# Mutating a nanobody against a DUF3108 domain-containing protein

The target is a DUF3108 domain-containing protein from Streptosporangiaceae.

Target sequence: MSSRYRHGVIHYMGDGVGVRGREEWTLTAAEDGTRTLRAHCRMFDTDIERDVVHTASAGFRPLRSFVSHRVGGAFLGEGWFVFGEDTLESELLLRDEGRVSQRVPLAGPPPFFVPHAVCCDAWIVPAYDLAAGGPQPLTGGFRSSPRPNGATGPYADELGDLTATLVGEETITVPAGTFPTRHFLLTSDGGAEEHLWTSTDGDWLLIRLRSDRLSSSYELVELRDGG

Starting nanobody, numbered sequentially along the chain: QVQLQESGGGLVQPGGSLRLSCSASGSSIRFFIMGWYRQALGKQRELVANINRIGRTYYIDSVKGRFTISRDNAKNMVYLQMNSLKPEDTAVYFCNAIEIDPEDEDGYTRYWGQGTQVTVSS

Folding the sequences together gives this model.
């Protein structure tokens, strides 16, 4: 399989306020099946910026990530994450704490890592067993911030229980075009629900995400393939 | 807490200009991210322009090059200069202030003005 390069733009939308942010991402798919998403994220109303590089294996398991945060143009923190066989290791530079290292023991390989670029949220669901169907727990995932806006840290934080359910396959239209998708329901602790529509082309691209908890929606507004 | 009062709306022909003003009281706007939103009849409110505390701006695509947001912290004023107005710009325009919680960067409070009508028609 030859390498692929893809580029997209996602709009962040808030209930009652419209488009409030934007994320430009690129995807490089290597010959060995590894994939790297690179994203620049900006919230226009709260002036949060995030830069993300996230690499997953051919099976969409996290291998390594980098996350950098700014608010109002001022540095808050950045970190490098490496997912080994039995540990997650991080090296961080945080505005208020300076240099910090983490070594987090793993009970098993994490199914995903959420670095708070929403294009990367679509890579939660490759861990779902399509053949089995029904509600499935996805346990042992990690995120780079426990806060909803992703503006703290970054540091390794284990995500609580998450249940994924394939609602079905459907074709949806977003500003970037009309796409066949897999529609997932994600349910977290306390019953909070998110709906995630991903591409069916093997790259698991985010086409749409809806979070009722955050009163927000995310849609792909541009998609370009390159060479 | 801050109170916001818009002015400068009105009726204008296509291609014309208006300057909206937002007067703030109760607090200095230097602590806030300031913005303009608009709501056309039958539509959801949408962001038009934002300006952060150090003057960094954002505009939606449909107004880029035609609208300019600015702030005067000394006078506690925010402005929206609207040039080359189109019928599609017809809406109620709202001034908005965002106060970031200094103890929790996830938290913020929005303050809204009452709105001023802009009508662009031939």
């Amino acid at each position: 399989m030859s390498s692929r390069y893809r580029h997209g733009v996602i709009h962040y939308m808030g209930d009652g306020v419209g488009v409030r942010g934007r994320e430009e991402w690129t995807l490089t798919a290597a010959e060995d099946g590894t994939r790297t998403l690179r994203a620049h994220c900006r919230m226009f109303d709260t002036d949060i910026e995030r830069d993300v590089v996230h690499t997953a294996s051919a099976g969409f398991r996290p291998l390594r990530s980098f996350v950098s945060h700014r608010v109002g143009g001022a540095f808050l923190g950045e970190g490098w994450f490496v997912f080994g066989e039995d540990t997650l290791e991080s090296e961080l530079l945080l505005r208020d704490e300076g240099r910090v290292s983490q070594r987090v023991p793993l009970a098993g390989p994490p199914p995903f890592f959420v670095p708070h670029a929403v294009c990367c949220d679509a890579w939660i669901v490759p861990a779902y067993d399509l053949a089995a169907g029904g509600p499935q727990p996805l346990t042992g995932g990690f995120r780079s911030s426990p806060r909803p806006n992703g503006a703290t840290g970054p540091y390794a934080d284990e995500l609580g229980d998450l249940t994924a359910t394939l609602v079905g396959e459907e074709t949806i239209t977003v500003p970037a075009g009309t796409f066949p998708t897999r529609h997932f329901l994600l349910t977290s602790d306390g019953g909070a629900e998110e709906h995630l529509w991903t591409s069916t082309d093997g790259d698991w691209l985010l086409i749409r995400l809806r979070s009722d908890r955050l009163s927000s929606s995310y849609e792909l507004v541009e998609l370009r393939d390159g060479g | 807490q801050v109170q916001l009062q818009e002015s400068g709306g009105g009726l204008v022909q296509p291609g014309g200009s208006l300057r909206l003003s937002c007067s703030a009281s109760g607090s200095s706007i230097r602590f806030f991210i300031m913005g303009w939103y608009r709501q056309a009849l039958g539509k959801q409110r949408e962001l038009v322009a934002n300006i952060n505390r150090i003057g960094r701006t954002y505009y939606i695509d449909s107004v880029k090059g035609r609208f300019t947001i600015s702030r005067d912290n000394a006078k506690n004023m925010v402005y929206l200069q609207m040039n080359s107005l189109k019928p599609e710009d017809t809406a109620v325009y709202f001034c908005n202030a965002i106060e970031i919680d200094p103890e929790d960067e996830d938290g913020y409070t929005r303050y809204w003005g009452q709105g001023t009508q802009v009508t662009v028609s031939s």

Every structure and binding effect described here was computed rather than measured.

## 1. R30S and I54T

Computed binding went up with R30S in CDR1 and I54T in CDR2. Position 30 had no lasting contact with the target before or after, and T54 lost the faint touch that I54 had with target G72, so direct contacts do not explain the gain.

Elsewhere, binder N50 gained a hydrogen bond to the backbone of target D45, and binder R56 settled against target G73. Binder I33 and N52 lost their packing with target D45 and D47, respectively. This variant became the running best.

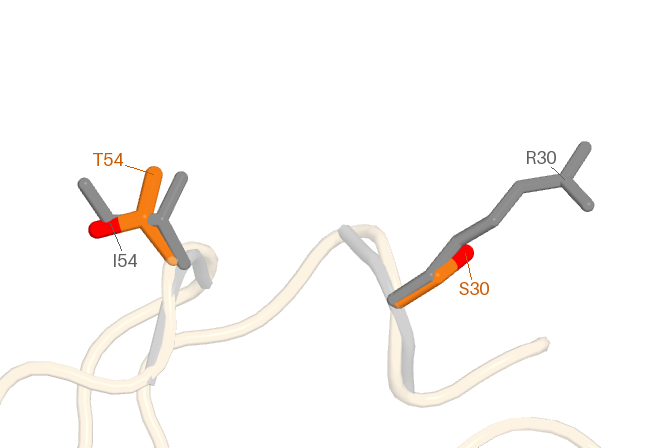
I54T and R30S, with the old binder laid onto the new pose, old side chains gray and new ones orange; target residues, blue in these close-ups, are too distant to be drawn here. Dashes in these pictures mark polar contacts in a single prediction; the text follows the consensus of the predictions, so the two can differ.

## 2. D106K

The CDR3 mutation D106K raised computed binding. The aspartate had rested against target P148 and N149. The lysine hydrogen-bonded to N149 through its backbone and leaned on L214 in a target helix. Lysine's long aliphatic stem can cover a leucine as a short carboxylate cannot, which may explain the gain. K106 was carried forward.

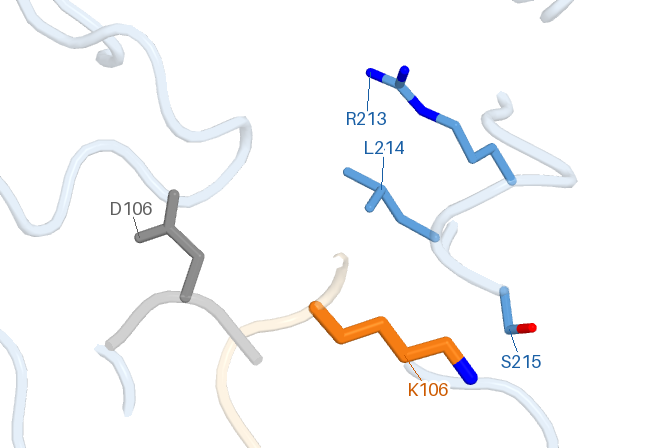
D106K beside target R213, L214 and S215, with the old binder laid onto the new pose.

## 3. N52D and G107Y

Pairing N52D in CDR2 with G107Y in CDR3 sent computed binding sharply down. Binder N52 had hydrogen-bonded to target D47, whereas D52 put one negative charge beside another. At 107, a slight contact with target N149 gave way to an equally slight one with R213.

Binder E105 gained packing with target I48 and a salt bridge to target R50, but these did not rescue the variant. Repulsion from D47 is a plausible cause, although the tyrosine may have contributed. Both mutations were dropped.

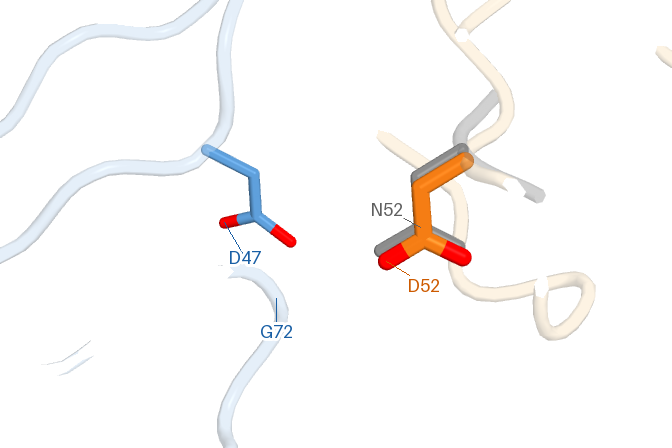
N52D with target D47 and G72.

## 4. I33N and P102G

Computed binding fell with I33N in CDR1 and P102G in CDR3. N33 traded isoleucine's packing against target T46 for a hydrogen bond to the backbone of target D45. G102 formed a backbone hydrogen bond with target R147, which the proline had only grazed.

These contacts do not account for the drop. Glycine may have loosened CDR3, but the pair cannot separate the two effects. The running best was unchanged.

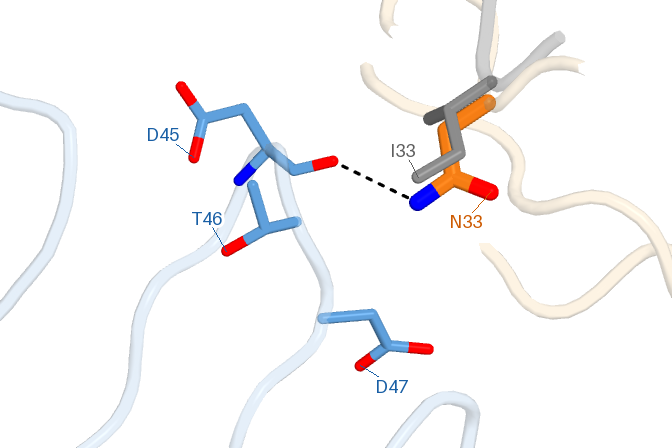
I33N with target D45, T46 and D47.

## 5. E99D and Y108F

With E99D and Y108F, both in CDR3, computed binding held about level. Neither acid at 99 engaged the target consistently, and F108 lay against target R20 and T46 just as the tyrosine had. The ring therefore seemed sufficient without its hydroxyl. Neither mutation was kept.

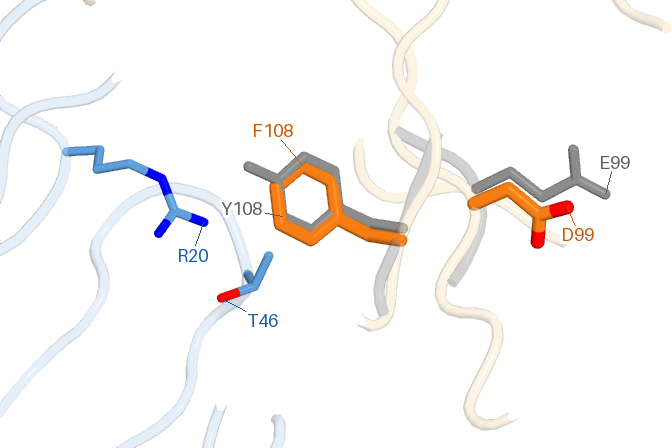
Y108F and E99D with target R20 and T46.

## 6. Y58S and P102T

A large fall in computed binding followed Y58S in CDR2 and P102T in CDR3. Binder Y58 had packed against target F44, while the small serine only brushed F44 and R42. T102, like the earlier glycine, made a backbone hydrogen bond to target R147.

Uncovering the phenylalanine was probably costly, though this was also another decline involving the loss of P102. The variant was discarded.

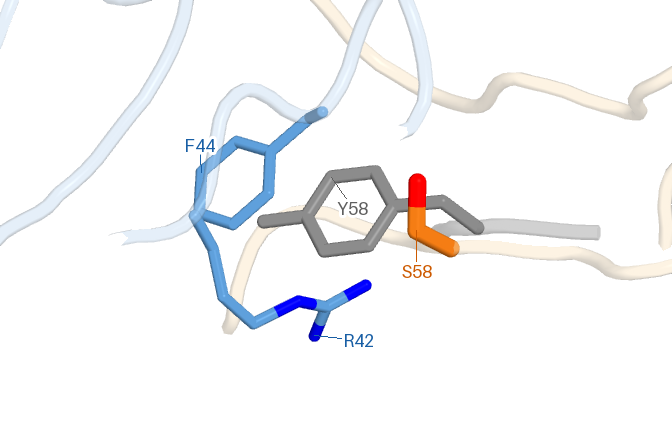
Y58S with target R42 and F44.

## 7. N50K and R110N

N50K in CDR2, together with R110N in CDR3, drove computed binding far down. The variant could not be placed reliably on the target, so its contacts are unknown.

In the running best, N50 hydrogen-bonded to the backbone of target F44 and D45. Binder R110 formed a salt bridge with D45 and lay against target V17, despite the nearby positive charge of target R20. Disturbing two partners of D45 at once may have unseated the nanobody. Both original residues stayed.

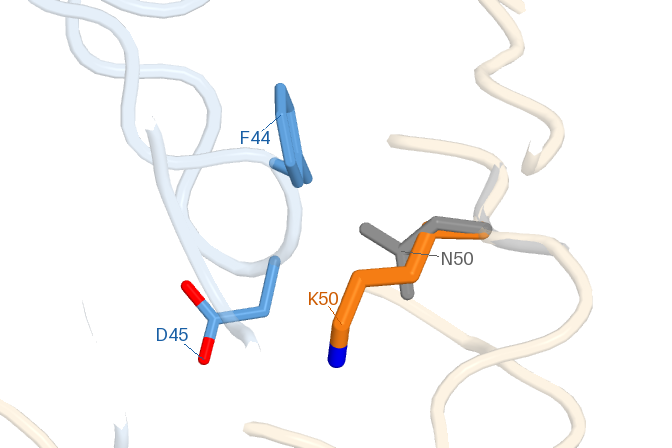
N50K near target F44 and D45, with the variant laid onto the earlier design's pose.

## 8. I100L

Computed binding hardly moved with I100L in CDR3. Leucine met target T46 as isoleucine had, suggesting that this spot accepts an aliphatic side chain of this size with either branching pattern. The running best kept I100.

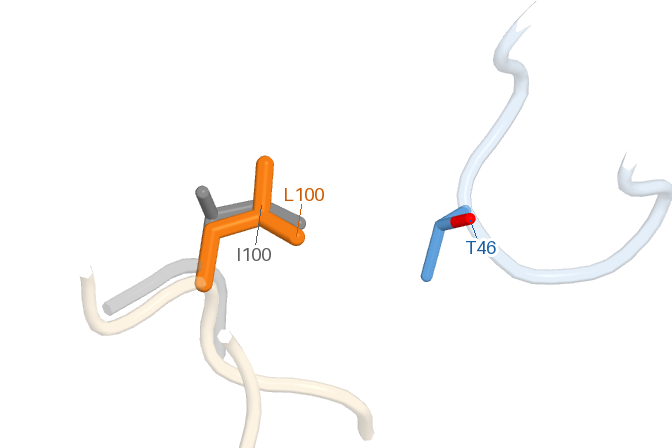
I100L with target T46.

## 9. N50Y and P102E

The variant carrying N50Y in CDR2 and P102E in CDR3 showed a steep drop in computed binding. Again, no trustworthy arrangement of the complex emerged. Tyrosine, like lysine, may be too large for the place where N50's compact amide met the backbone of target F44 and D45. P102 had little target contact, but its replacement could also have mattered by changing the loop's shape. Neither mutation was adopted.

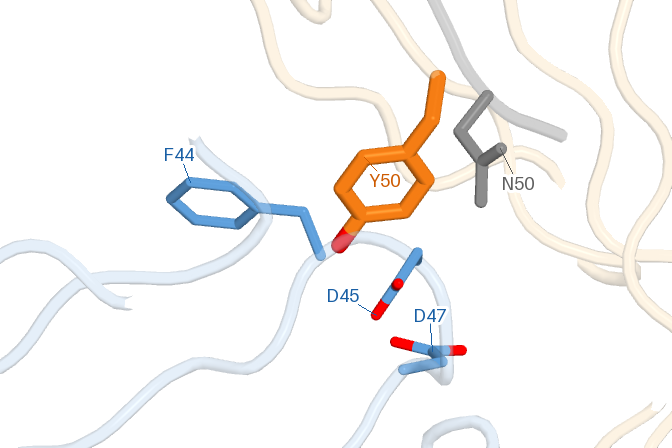
N50Y with target F44, D45 and D47.

## 10. I33N and N52S

Combining I33N in CDR1 with N52S in CDR2 lifted computed binding. In place of isoleucine's packing against target T46, N33 hydrogen-bonded to the backbone of both D45 and T46. S52 nestled against target D47, giving up the hydrogen bond N52 had made there. Binder N50 also gained packing with target F44, and binder T54 a hydrogen bond to the backbone of target G72.

The smaller serine may have let CDR1 and CDR2 sit closer to the target. Since I33N had also appeared in the decline of variant 4, its partner mutation evidently mattered, but neither was tested alone. This pair joined the running best.

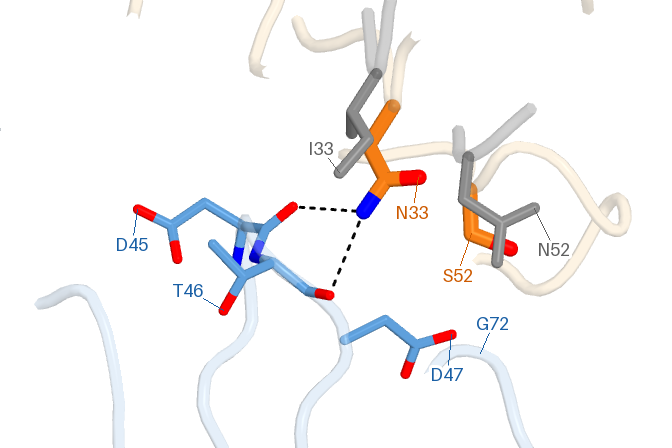
I33N and N52S with target D45, T46, D47 and G72.

## 11. D104T

D104T in CDR3 left computed binding essentially unchanged. D104 had formed a salt bridge with target R147 in the starting design, but by now it only skimmed that residue. Threonine made no persistent contact, so apparently little was at stake. The mutation was not retained.

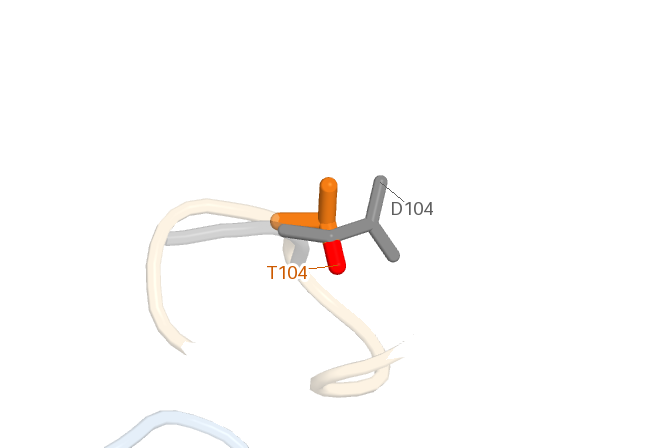
D104T, with no target residue near enough to be drawn.

## 12. R56F and Y58Q

Computed binding went down steeply with the CDR2 mutations R56F and Y58Q. Although close to the positive target R42, binder R56 had made salt bridges with target D47 and E49 and lain across G72 and G73. F56 kept only packing with D47.

Q58 still met target F44 and added a hydrogen bond to D47, while binder N33 lost its bond to the T46 backbone. Removing the charge that matched the target's acids probably hurt, and losing the ring at 58 may have added to it. The variant was set aside.

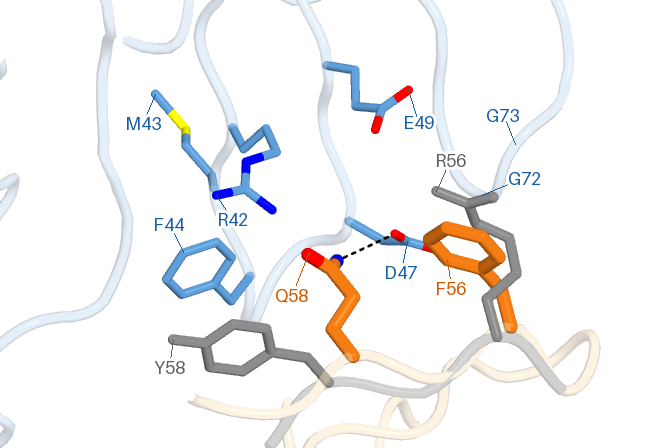
R56F and Y58Q with target R42, M43, F44, D47, E49, G72 and G73.

## 13. Y58L and E105W

Y58L in CDR2 and E105W in CDR3 lowered computed binding by a wide margin. Leucine preserved contact with target F44, but tryptophan gave up the glutamate's packing and salt bridge with target R213 and merely grazed P148. Binder N50 also lost its packing with F44, and framework W112 came away from target V17.

The broken charge pair offers one explanation, and a poorer fit of leucine against F44 another. The running best stood.

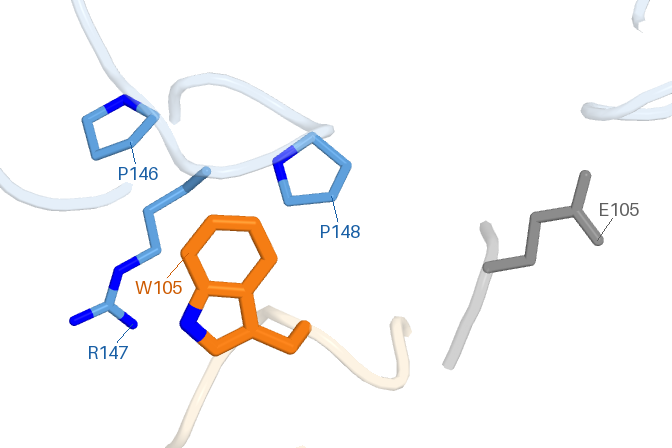
E105W near target P146, R147 and P148, with the old binder laid onto the new pose.

## 14. T54N and G107P

With T54N in CDR2 and G107P in CDR3, computed binding declined. N54 preserved the hydrogen bond to the backbone of target G72, and P107 lost only a marginal contact with target N149.

The clearer losses lay nearby: binder R56 lost its packing with target D47 and its salt bridge to E49, and binder E105 its salt bridge to target R213. Proline's rigid backbone may have redirected CDR3, or asparagine may have shifted CDR2. Neither was carried forward.

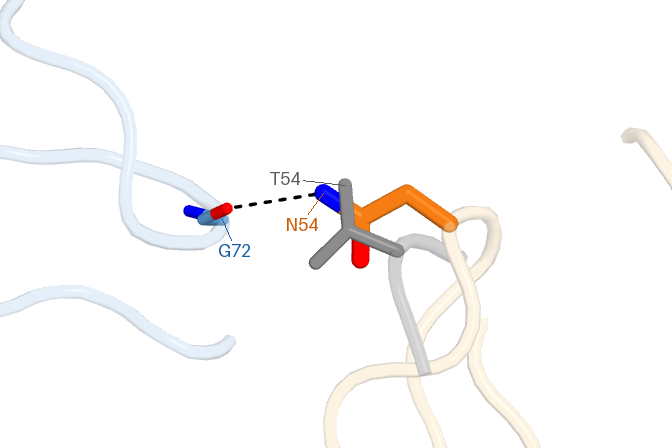
T54N with target G72.

## 15. R56I and T57D

The CDR2 pair R56I and T57D took computed binding far down. Isoleucine lacked arginine's salt bridges to target D47 and E49 and made only glancing contact with R42, D47, G72 and G73. D57 touched target R42 as lightly as the threonine had. As in variant 12, the loss of a long cation beside two acids was the likely cause, perhaps worsened by the added negative charge. The pair was rejected.

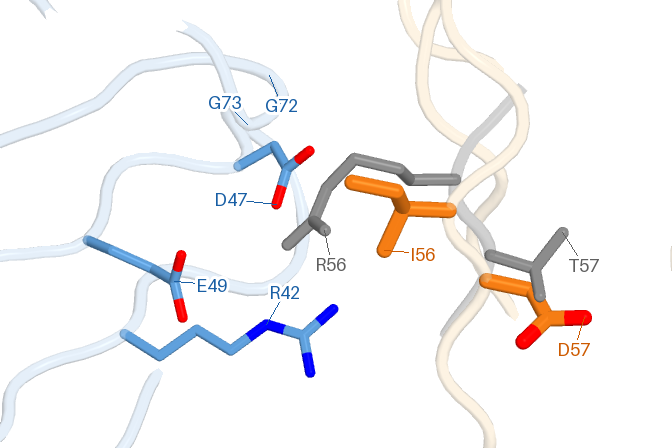
R56I and T57D with target R42, D47, E49, G72 and G73.

## What the predictions favor

The best design overall was variant 10, carrying R30S, I33N, N52S, I54T and D106K. Its computed binding was far above that of the starting nanobody, and its interface was predicted with confidence.

Final sequence: QVQLQESGGGLVQPGGSLRLSCSASGSSISFFNMGWYRQALGKQRELVANISRTGRTYYIDSVKGRFTISRDNAKNMVYLQMNSLKPEDTAVYFCNAIEIDPEDEKGYTRYWGQGTQVTVSS

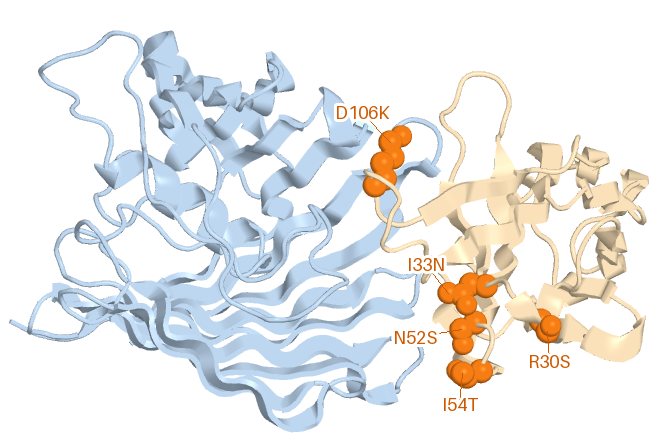
The whole final complex, with the target pale blue, the binder pale orange and side chains that differ from the start as orange spheres.

The modelled interface centered on the target's F44–T46 loop and the adjoining D47. The predictions favor compact amides at binder 33 and 50 to hydrogen-bond with that loop's backbone, a small neutral residue at 52, and tyrosine at 58 against F44. Target T46 suits isoleucine or leucine at binder 100 and an aromatic ring at 108.

Around this center, they favor complementary charges: binder R56 with target D47 and E49, R110 with D45, and E105 with R213. Lysine at binder 106 is preferred to aspartate, reaching target L214 and, in the final model, hydrogen-bonding to S215. Framework Y37 and W112 covered target V17, but were never varied.

The predictions argue against bulk at binder 50, an acid at 52, hydrophobic replacements for R56, and replacing Y58, P102 or G107. Each of these warnings rests on paired mutations, so the blame assigned to any single position remains an inference.